Antibody Fv variants against the ThiS protein

The antibody Fv covered a patch of strands and loops, reaching the glycine-rich tail, on the thiamine biosynthesis protein ThiS from Acidobacteriota. Hydrophobic side chains on this surface lay between acidic and basic ones. All structures and binding outcomes here were computed, not measured.

Target sequence: MQHATESTFRIVVNGESREVRAGETIAGLVRTLELDPGRLAIELDRRIVKRTAWAATALSEGARLEIVQFVGGG

Starting Fv: VH: QITLKESGPTLVKPTQTLTLTCTVSGFSLTVARIHWIRQPPGKALEWLGVIGIHGYTDYNAAFMSRLTITKDNSKNQVVLTMNNMDPVDTATYYCARLNVFIFAFVYWGQGTLVTVSS VL: DIQMTQSPSSLSASVGDRVTITCKASQDINGDLAWYQQKPGKAPKLLIYDASNLHTGVPDRFSGSGYGTDFTFTISSLQPEDIATYFCQQDKSYPWTFGQGTKLEIK

Structure prediction before any mutation:
């Protein structure tokens, strides 16, 4: 068990609680969830975040994400 | 075929409440963000607000106190309600769908002119 | 709010001319800018997104450039069907805001 170097916090993704590492970004979450980034829209705390901003968007305790996958065009 | 169409009254008296309905076809409101945008005659477009995929809203602060956007996914309808109309609110009102991959408005309704006069 | 200042407000040019329109943001918007064409009585039509990317089906005589606060829209060889009002829009932060437009006419 590693206490000092693996701090985590909780977020909500599509209504389900999830632990993430401190410093996690939207891009990192998408990778961890093994989702195709080219077929997603993501809202963070009720606002859509452009795919080009995902790597620069850090998550915070209690963040609420809604991830929608698209079939066909957007 | 993706379409949006605004409907509602074209003449409103000052102080009255405007209600406009955007009826959509060719896509589901469960996967789309719908924005309301208006254009006063001869002037720049003004962004009013948005209703997101899960029904959350963001409003332009200039209109926030009198603006409500709601939707009914089963009826394919997004509704704009704006209280306390004033002659300066005379404009063509559009609903538009954001393309979330390019972050731009590709699909617009034809617009409806709302005149506010006593 | 981010203010978008567009210039010129109107422009008269001949068919075949190169036309340039500028848009200046009151604060840094990275490349979060779109250009639209609007003809009388019609909804706007998207031409360019993310400052420089041509939307599908838009002729390649249209182009855009810029980053940060200063943006340029160019028609390389003006055609008669390009008579319209052109305006920019930022999508960096709410409220999303639009330039006042440039009315383009053929002389």
């Amino acid at each position: 068990m590693q206490h000092a170097t693996e701090s985590t916090f909780r977020i909500v993704v599509n209504g389900e609680s999830r632990e993430v590492r401190a410093g996690e970004t939207i891009a990192g979450l998408v990778r961890t969830l093994e989702l195709d980034p080219g077929r997603l829209a993501i809202e963070l705390d009720r606002r859509i975040v452009k795919r080009t901003a995902w790597a620069a968007t850090a998550l915070s305790e209690g963040a609420r994400l809604e991830i929608v996958q698209f079939v066909g065009g957007g | 075929q993706i379409t949006l169409k605004e409907s509602g009254p074209t003449l409103v008296k000052p102080t009255q409440t405007l209600t406009l309905t955007c009826t959509v076809s060719g896509f589901s409101l469960t996967v789309a963000r719908i924005h309301w945008i208006r254009q006063p005659p001869g002037k720049a477009l003004e962004w009013l607000g948005v209703i997101g995929i899960h029904g959350y809203t963001d409003y332009n602060a200039a209109f926030m106190s009198r603006l409500t956007i709601t939707k009914d996914n089963s009826k394919n309808q997004v509704v704009l309600t704006m209280n306390n109309m004033d002659p300066v609110d005379t404009a063509t009102y559009y609903c538009a769908r954001l393309n979330v991959f390019i972050f731009a408005f590709v699909y617009w309704g034809q617009g409806t002119l709302v005149t506010v006069s006593s | 709010d981010i203010q978008m200042t567009q210039s010129p407000s109107s422009l008269s040019a001949s068919v075949g001319d190169r036309v340039t329109i500028t848009c200046k943001a009151s604060q840094d918007i990275n490349g979060d800018l779109a250009w639209y064409q609007q003809k009388p009585g019609k909804a706007p039509k998207l031409l360019i997104y993310d400052a420089s990317n041509l939307h599908t089906g838009v002729p390649d005589r249209f182009s855009g450039s810029g980053y940060g606060t200063d943006f340029t829209f160019t028609i390389s060889s003006l055609q008669p069907e390009d008579i319209a009002t052109y305006f920019c829009q930022q999508d960096k932060s709410y409220p999303w805001t639009f330039g006042q437009g440039t009315k383009l006419e053929i002389k």

Numbering ran sequentially along each chain, not by an antibody scheme. At the start, heavy CDR-H3 residues V100, F101 and F103 covered the area around target A41, I48 and F70. CDR-H2 faced target E43, R46, R47 and E66, while light D32, D50 and D91 formed salt bridges with target K50. Each candidate was built from and compared with the parent sequence, meaning the best design up to that point.

The first candidate was heavy G52H+H54K+Y56I. Heavy G52 had grazed target E43, heavy H54 had hydrogen-bonded to target E66, and heavy Y56 had rested on target R46. When these substitutions were introduced, predicted binding improved, and the candidate became the parent sequence. The pose shifted, placing heavy H52 against target R47, heavy K54 against target R46 and heavy I56 against both, while light D32 gained a hydrogen bond to target T52. Histidine may have filled space left empty by glycine, though no substitution was isolated.

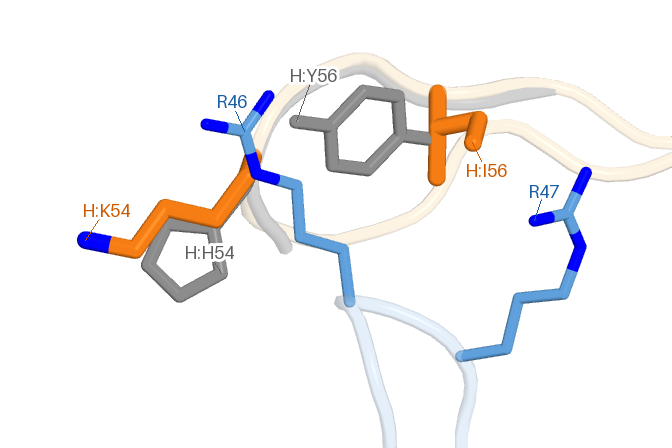
Heavy Y56I and H54K near target R46 and R47, with the old binder laid onto the new pose, old side chains gray, new ones orange and target residues blue. Throughout, dashed lines are the polar contacts of just the one model drawn; only those that persist from model to model count as bonds in the text.

Heavy I56F+F101L altered an isoleucine lying against target R46 and R47 and a phenylalanine against target L40, A41 and F70. Predicted binding vs. the parent sequence: weaker. The complex could not be modelled reliably, so no contacts were available to explain the loss.

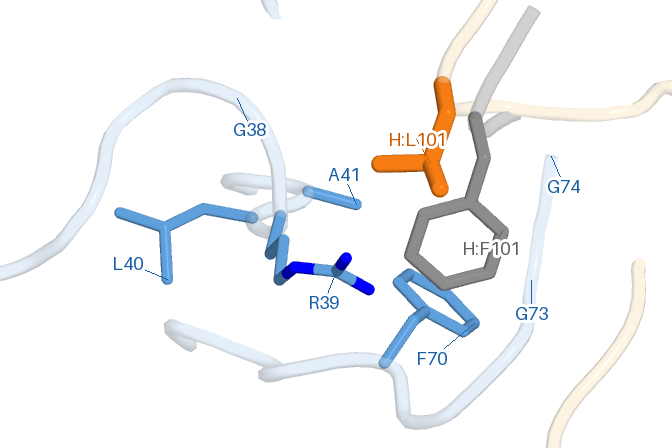
Heavy F101L with target G38, R39, L40, A41 and F70.

Heavy R33V+K54H replaced an arginine that touched target I48 and salt-bridged target E43, and a lysine beside target R46. Summary for the pair: a predicted improvement, carried forward. Heavy V33 kept the contact with target I48, and heavy H54 hydrogen-bonded to target E43 and touched E66. Hydrogen bonds also formed from heavy H52 to the target I48 backbone and from the heavy I53 backbone to target E43. Removing long, positive side chains near the target's arginines may have let CDR-H2 settle closer.

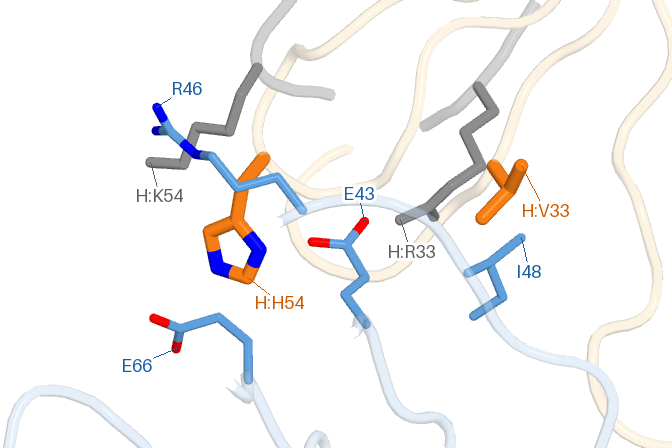
Heavy K54H and R33V with target E43, R46, I48 and E66.

In heavy D58E+F103E, the original aspartate had salt-bridged target R47, and the phenylalanine had covered target I48, V49 and K50. When both became glutamate, predicted binding was greatly weakened. No dependable pose emerged. Placing a charge on a hydrophobic patch and lengthening a salt-bridge partner were both plausible costs.

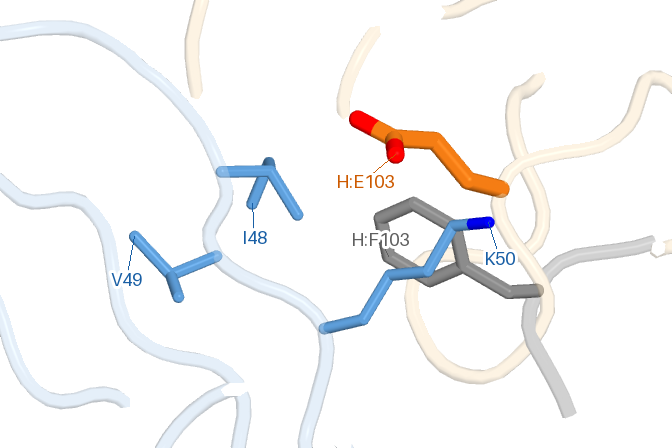
Heavy F103E with target I48, V49 and K50.

Heavy H52I+V100Y+F101N changed the histidine bonded to the target I48 backbone, the valine on target A41, I48 and F70, and the phenylalanine spanning target G38 to L40, F70 and G74. This candidate vs. the parent sequence: far weaker in the prediction. Its placement was uncertain, and a lost hydrogen bond, crowding or reduced hydrophobic cover could each have contributed.

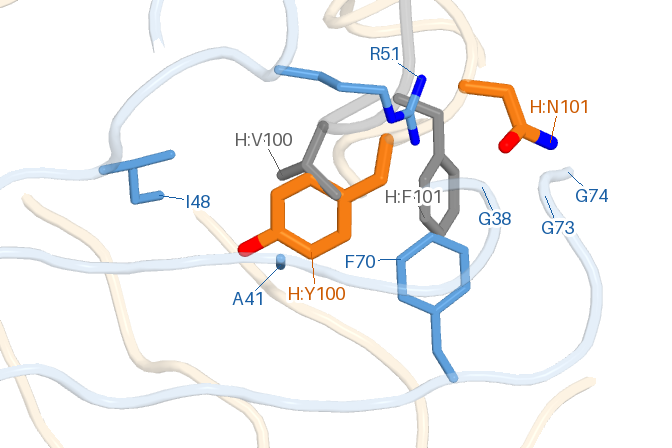
Heavy V100Y and F101N with target G38, A41, I48, F70 and G74.

Heavy V31R+H52S exchanged a valine touching target V68 and F70 and the histidine lying against target R47 and I48. Summary for these substitutions: a large predicted setback. Heavy R31 touched only target F70, and heavy S52 merely brushed target R46, without the backbone hydrogen bond. Both sites lost contacts, so this candidate alone could not assign the blame.

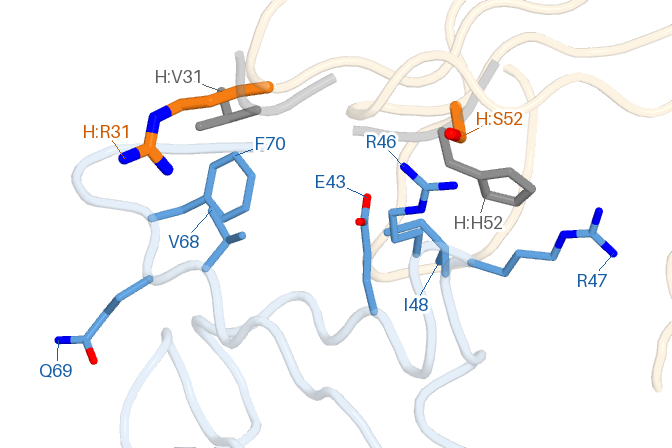
Heavy H52S and V31R with target R46, R47, I48, V68 and F70.

Heavy I56V shortened a side chain resting on target R46 and R47. When it entered the parent sequence, computed binding improved, and the valine was kept. It touched the same arginines, so the contacts did not explain the gain.

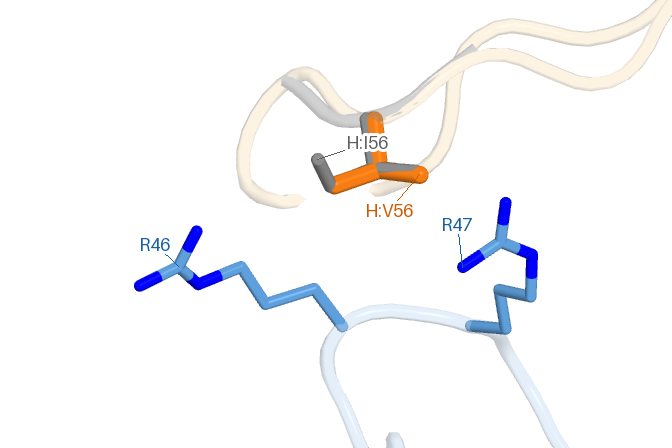
Heavy I56V with target R46 and R47.

Heavy V100L lengthened the residue seated among target A41, I48 and F70. Leucine vs. the parent sequence: weaker predicted binding. It kept those neighbors, but heavy H52 no longer pressed against target I48. The site seemed sized for valine, with extra bulk perhaps disturbing the adjacent loop.

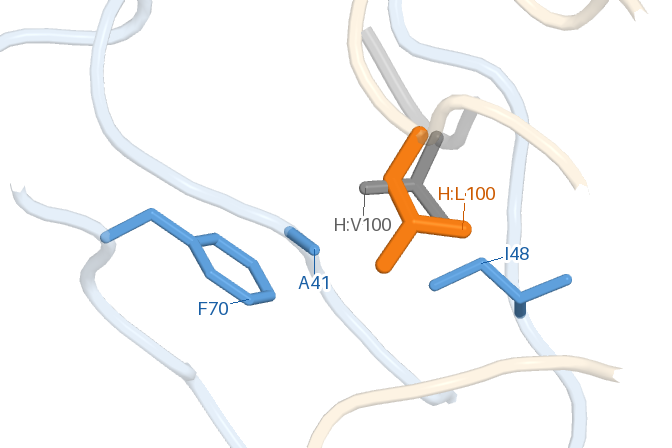
Heavy V100L with target A41, I48 and F70.

Heavy H52S, now alone, replaced the ring that lay against target R47 and I48 and bonded to the latter's backbone. Summary for H52S: a large setback in predicted binding. Serine only skimmed target E43 and R46, although heavy H54 gained contact with target E43. Serine was probably too short to supply either the packing or the hydrogen bond, which could also account for the result with heavy V31R+H52S.

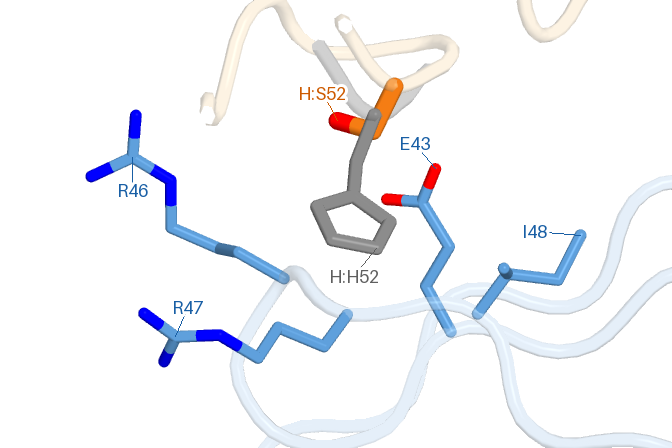
Heavy H52S with target E43, R46, R47 and I48.

Heavy T57N changed a threonine in marginal contact with target R47. When asparagine was introduced, predicted binding was essentially unchanged, and the parent sequence stayed. The new residue was just as peripheral, which probably explained the indifference.

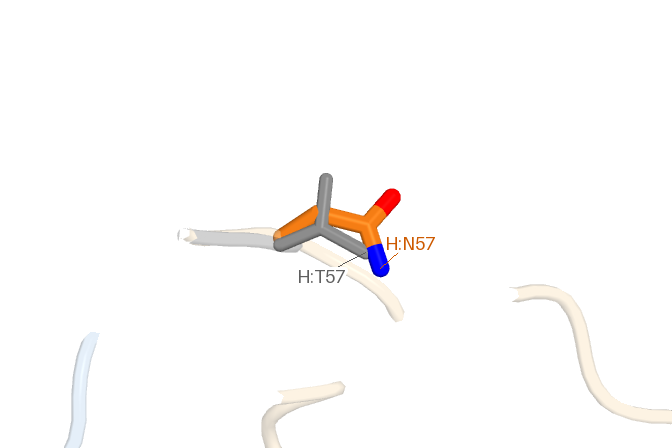
Heavy T57N, with no target residue close enough to draw.

Heavy D58W replaced the aspartate paired with target R47. Tryptophan vs. the parent sequence: far weaker computed binding. The Fv found no well-defined position on the target. A bulky neutral ring cannot form a salt bridge, so lost charge pairing, crowding or both were likely responsible.

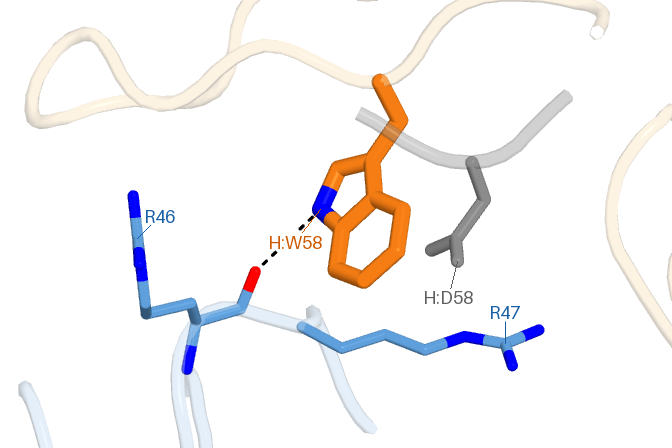
Heavy D58W with target R46 and R47.

Heavy L98M altered a CDR-H3 leucine that scarcely reached target I48. Summary for L98M: a predicted setback. Methionine made no consistent target contact, heavy V31 lost target V68, and heavy H52 lost both its packing and its hydrogen bond with target I48. The leucine may have supported the binding loops from behind.

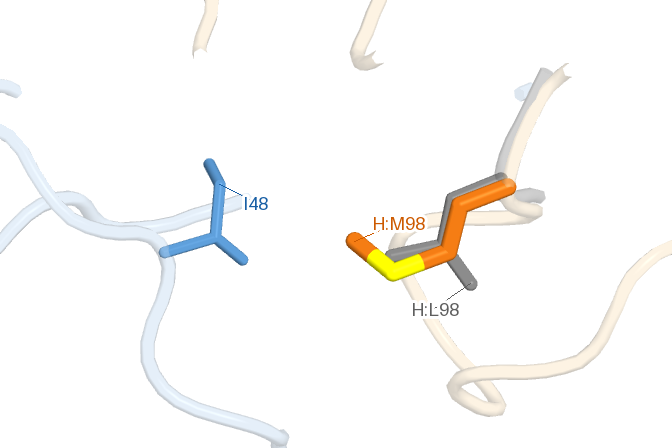
Heavy L98M with target I48.

In heavy F27Y+T57A, the phenylalanine had lacked any stable target contact and the threonine had grazed target R47. When the pair was introduced, predicted binding improved, and both were carried forward. Heavy Y27 lightly approached target F70 and G73, while heavy A57 remained marginal. The added hydroxyl may have helped near the target's tail, but such faint contacts did not settle the cause.

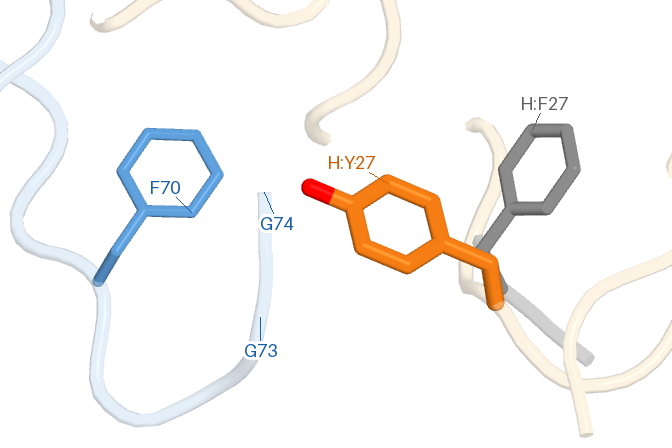
Heavy F27Y with target F70, G73 and G74.

Heavy V56Y put the starting residue back in place of the valine on target R46 and R47. Tyrosine vs. the parent sequence: stronger predicted binding, so it was adopted. It lay against both arginines and hydrogen-bonded to target R47, and heavy I53 gained contact with target V68. An aromatic face with a polar tip suits arginine, which probably explained the advantage over valine.

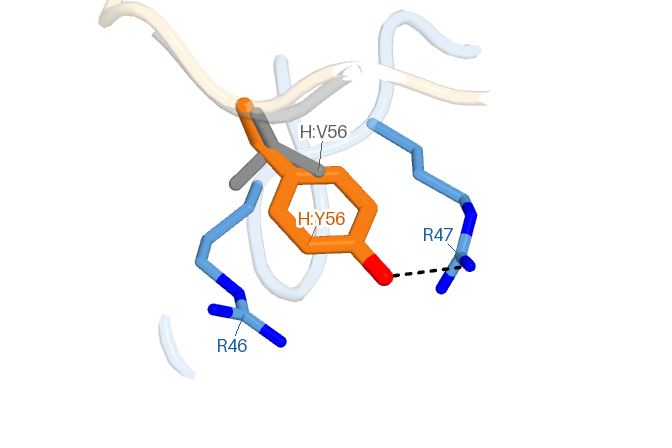
Heavy V56Y with target R46 and R47.

Heavy L98Q+F103Y changed a leucine now just brushing target G74 and the phenylalanine on target I48, V49 and K50. Summary for this pair: a large predicted setback. Heavy Q98 hardly reached target I48, heavy Y103 retained only target K50, and light D91 lost its close packing with that lysine. Added polarity at either position may have unsettled a hydrophobic part of the interface.

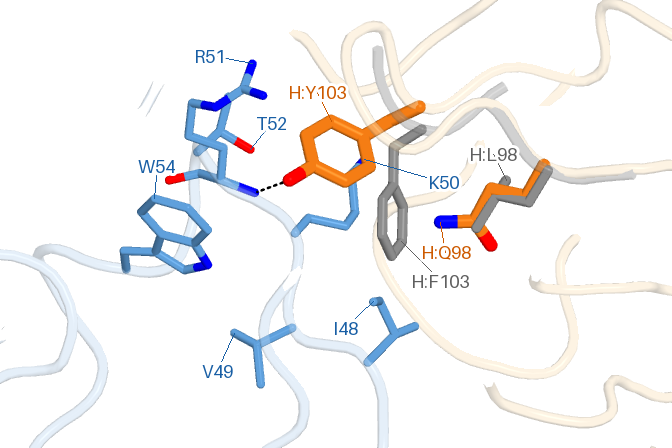
Heavy F103Y and L98Q with target I48, V49, K50 and R51.

Heavy N99S+F101I+F103S lay entirely in CDR-H3. Heavy N99 had skimmed target G74, heavy F101 had spanned target G38 to L40, F70, G73 and G74, and heavy F103 had covered target I48 to K50. When these substitutions were made, modelled binding weakened. Heavy S99 stayed marginal, heavy I101 kept only target F70 and heavy S103 only target K50. Heavy V31, heavy I53 and light D91 also lost contacts. The smaller side chains apparently could not cover what the rings had.

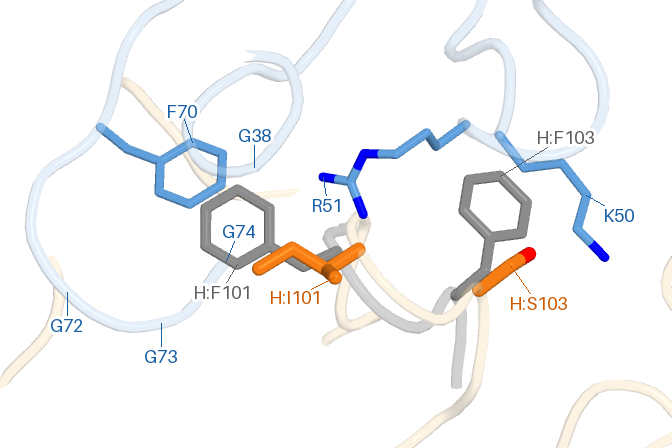
Heavy F101I and F103S with target G38, K50, R51, F70 and G74.

Heavy Y27F+H52G+F101V replaced a tyrosine by now hydrogen-bonded to the backbone of target G73 and G74, the histidine bonded to target I48, and the ring bridging the target's G38 loop and tail. Predicted binding vs. the parent sequence: far weaker. Heavy F27 lost steady contact, heavy G52 only grazed target E43, and heavy V101 held just target F70. Heavy H54 also loosened from target E43. Given the serine result, losing the histidine probably contributed, though it was not isolated here.

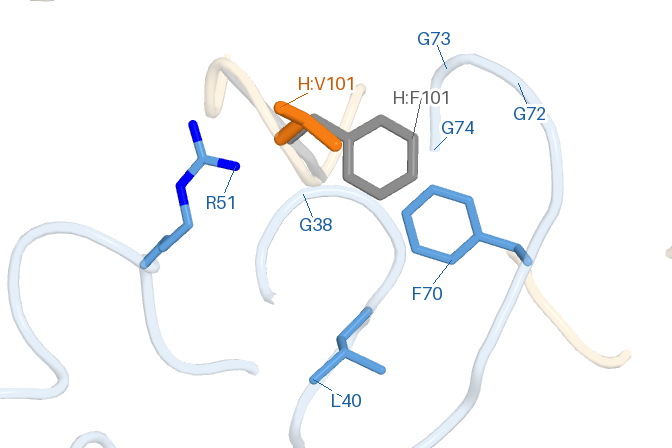
Heavy F101V with target G38, L40, R51, F70 and G74.

Heavy Y27F+V31R removed the hydroxyl bonded to target G73 and G74 and the valine on target V68 and F70. Summary for the pair: a neutral change in predicted binding, not carried forward. Heavy F27 disengaged and heavy F101 lost target G73, but heavy R31 kept both of the valine's contacts. Either the tail hydrogen bonds mattered little or arginine offset their loss.

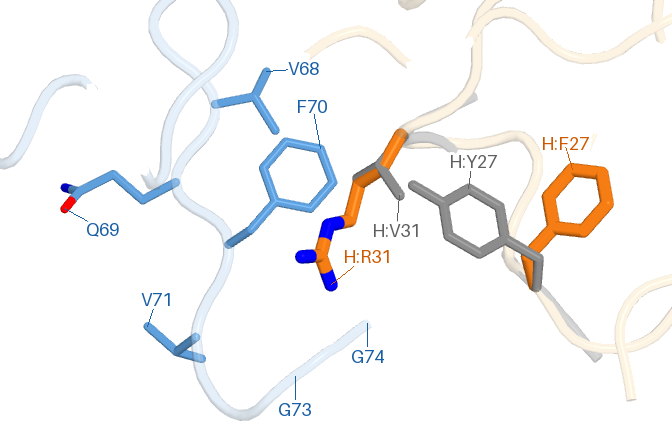
Heavy V31R and Y27F with target V68, F70, G73 and G74.

The best design overall was the parent sequence established by heavy V56Y. It differed from the start by heavy F27Y+R33V+G52H+T57A, was predicted to bind far better, and had a confidently modelled interface.

Final Fv: VH: QITLKESGPTLVKPTQTLTLTCTVSGYSLTVAVIHWIRQPPGKALEWLGVIHIHGYADYNAAFMSRLTITKDNSKNQVVLTMNNMDPVDTATYYCARLNVFIFAFVYWGQGTLVTVSS VL: DIQMTQSPSSLSASVGDRVTITCKASQDINGDLAWYQQKPGKAPKLLIYDASNLHTGVPDRFSGSGYGTDFTFTISSLQPEDIATYFCQQDKSYPWTFGQGTKLEIK

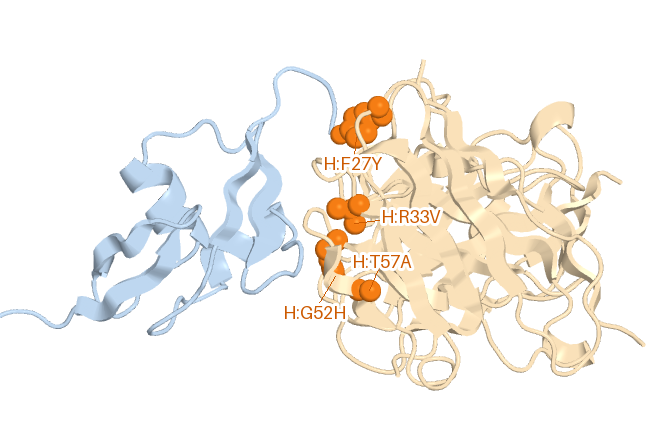
The whole final complex, with the target pale blue, the binder pale orange and side chains that differ from the start as orange spheres.

The predictions favored a closely fitted hydrophobic center over target A41, I48 and F70. That meant a compact valine at heavy 100 and leucine at heavy 98, probably as support. Phenylalanines at heavy 101 and 103 gave broad cover, and every candidate that replaced one fared worse, although neither was changed alone.

Around that center, the predictions favored histidine at heavy 52 to reach the target I48 backbone, tyrosine at heavy 56 against target R46 and R47, and aspartate at heavy 58 to pair with target R47. Single substitutions supported each of these. Near target E43, valine at heavy 33 and histidine at heavy 54 were jointly preferred to arginine and lysine, even at the cost of a salt bridge. Light D32, D50 and D91 supplied negative charge around target K50 but were never varied.

Heavy 27, 31 and 57 appeared more tolerant. The changes to avoid, on these predictions, were shrinking heavy 52, putting a bulky neutral residue at heavy 58, enlarging heavy 100, and trading the CDR-H3 rings at heavy 101 and 103 for smaller or more polar side chains.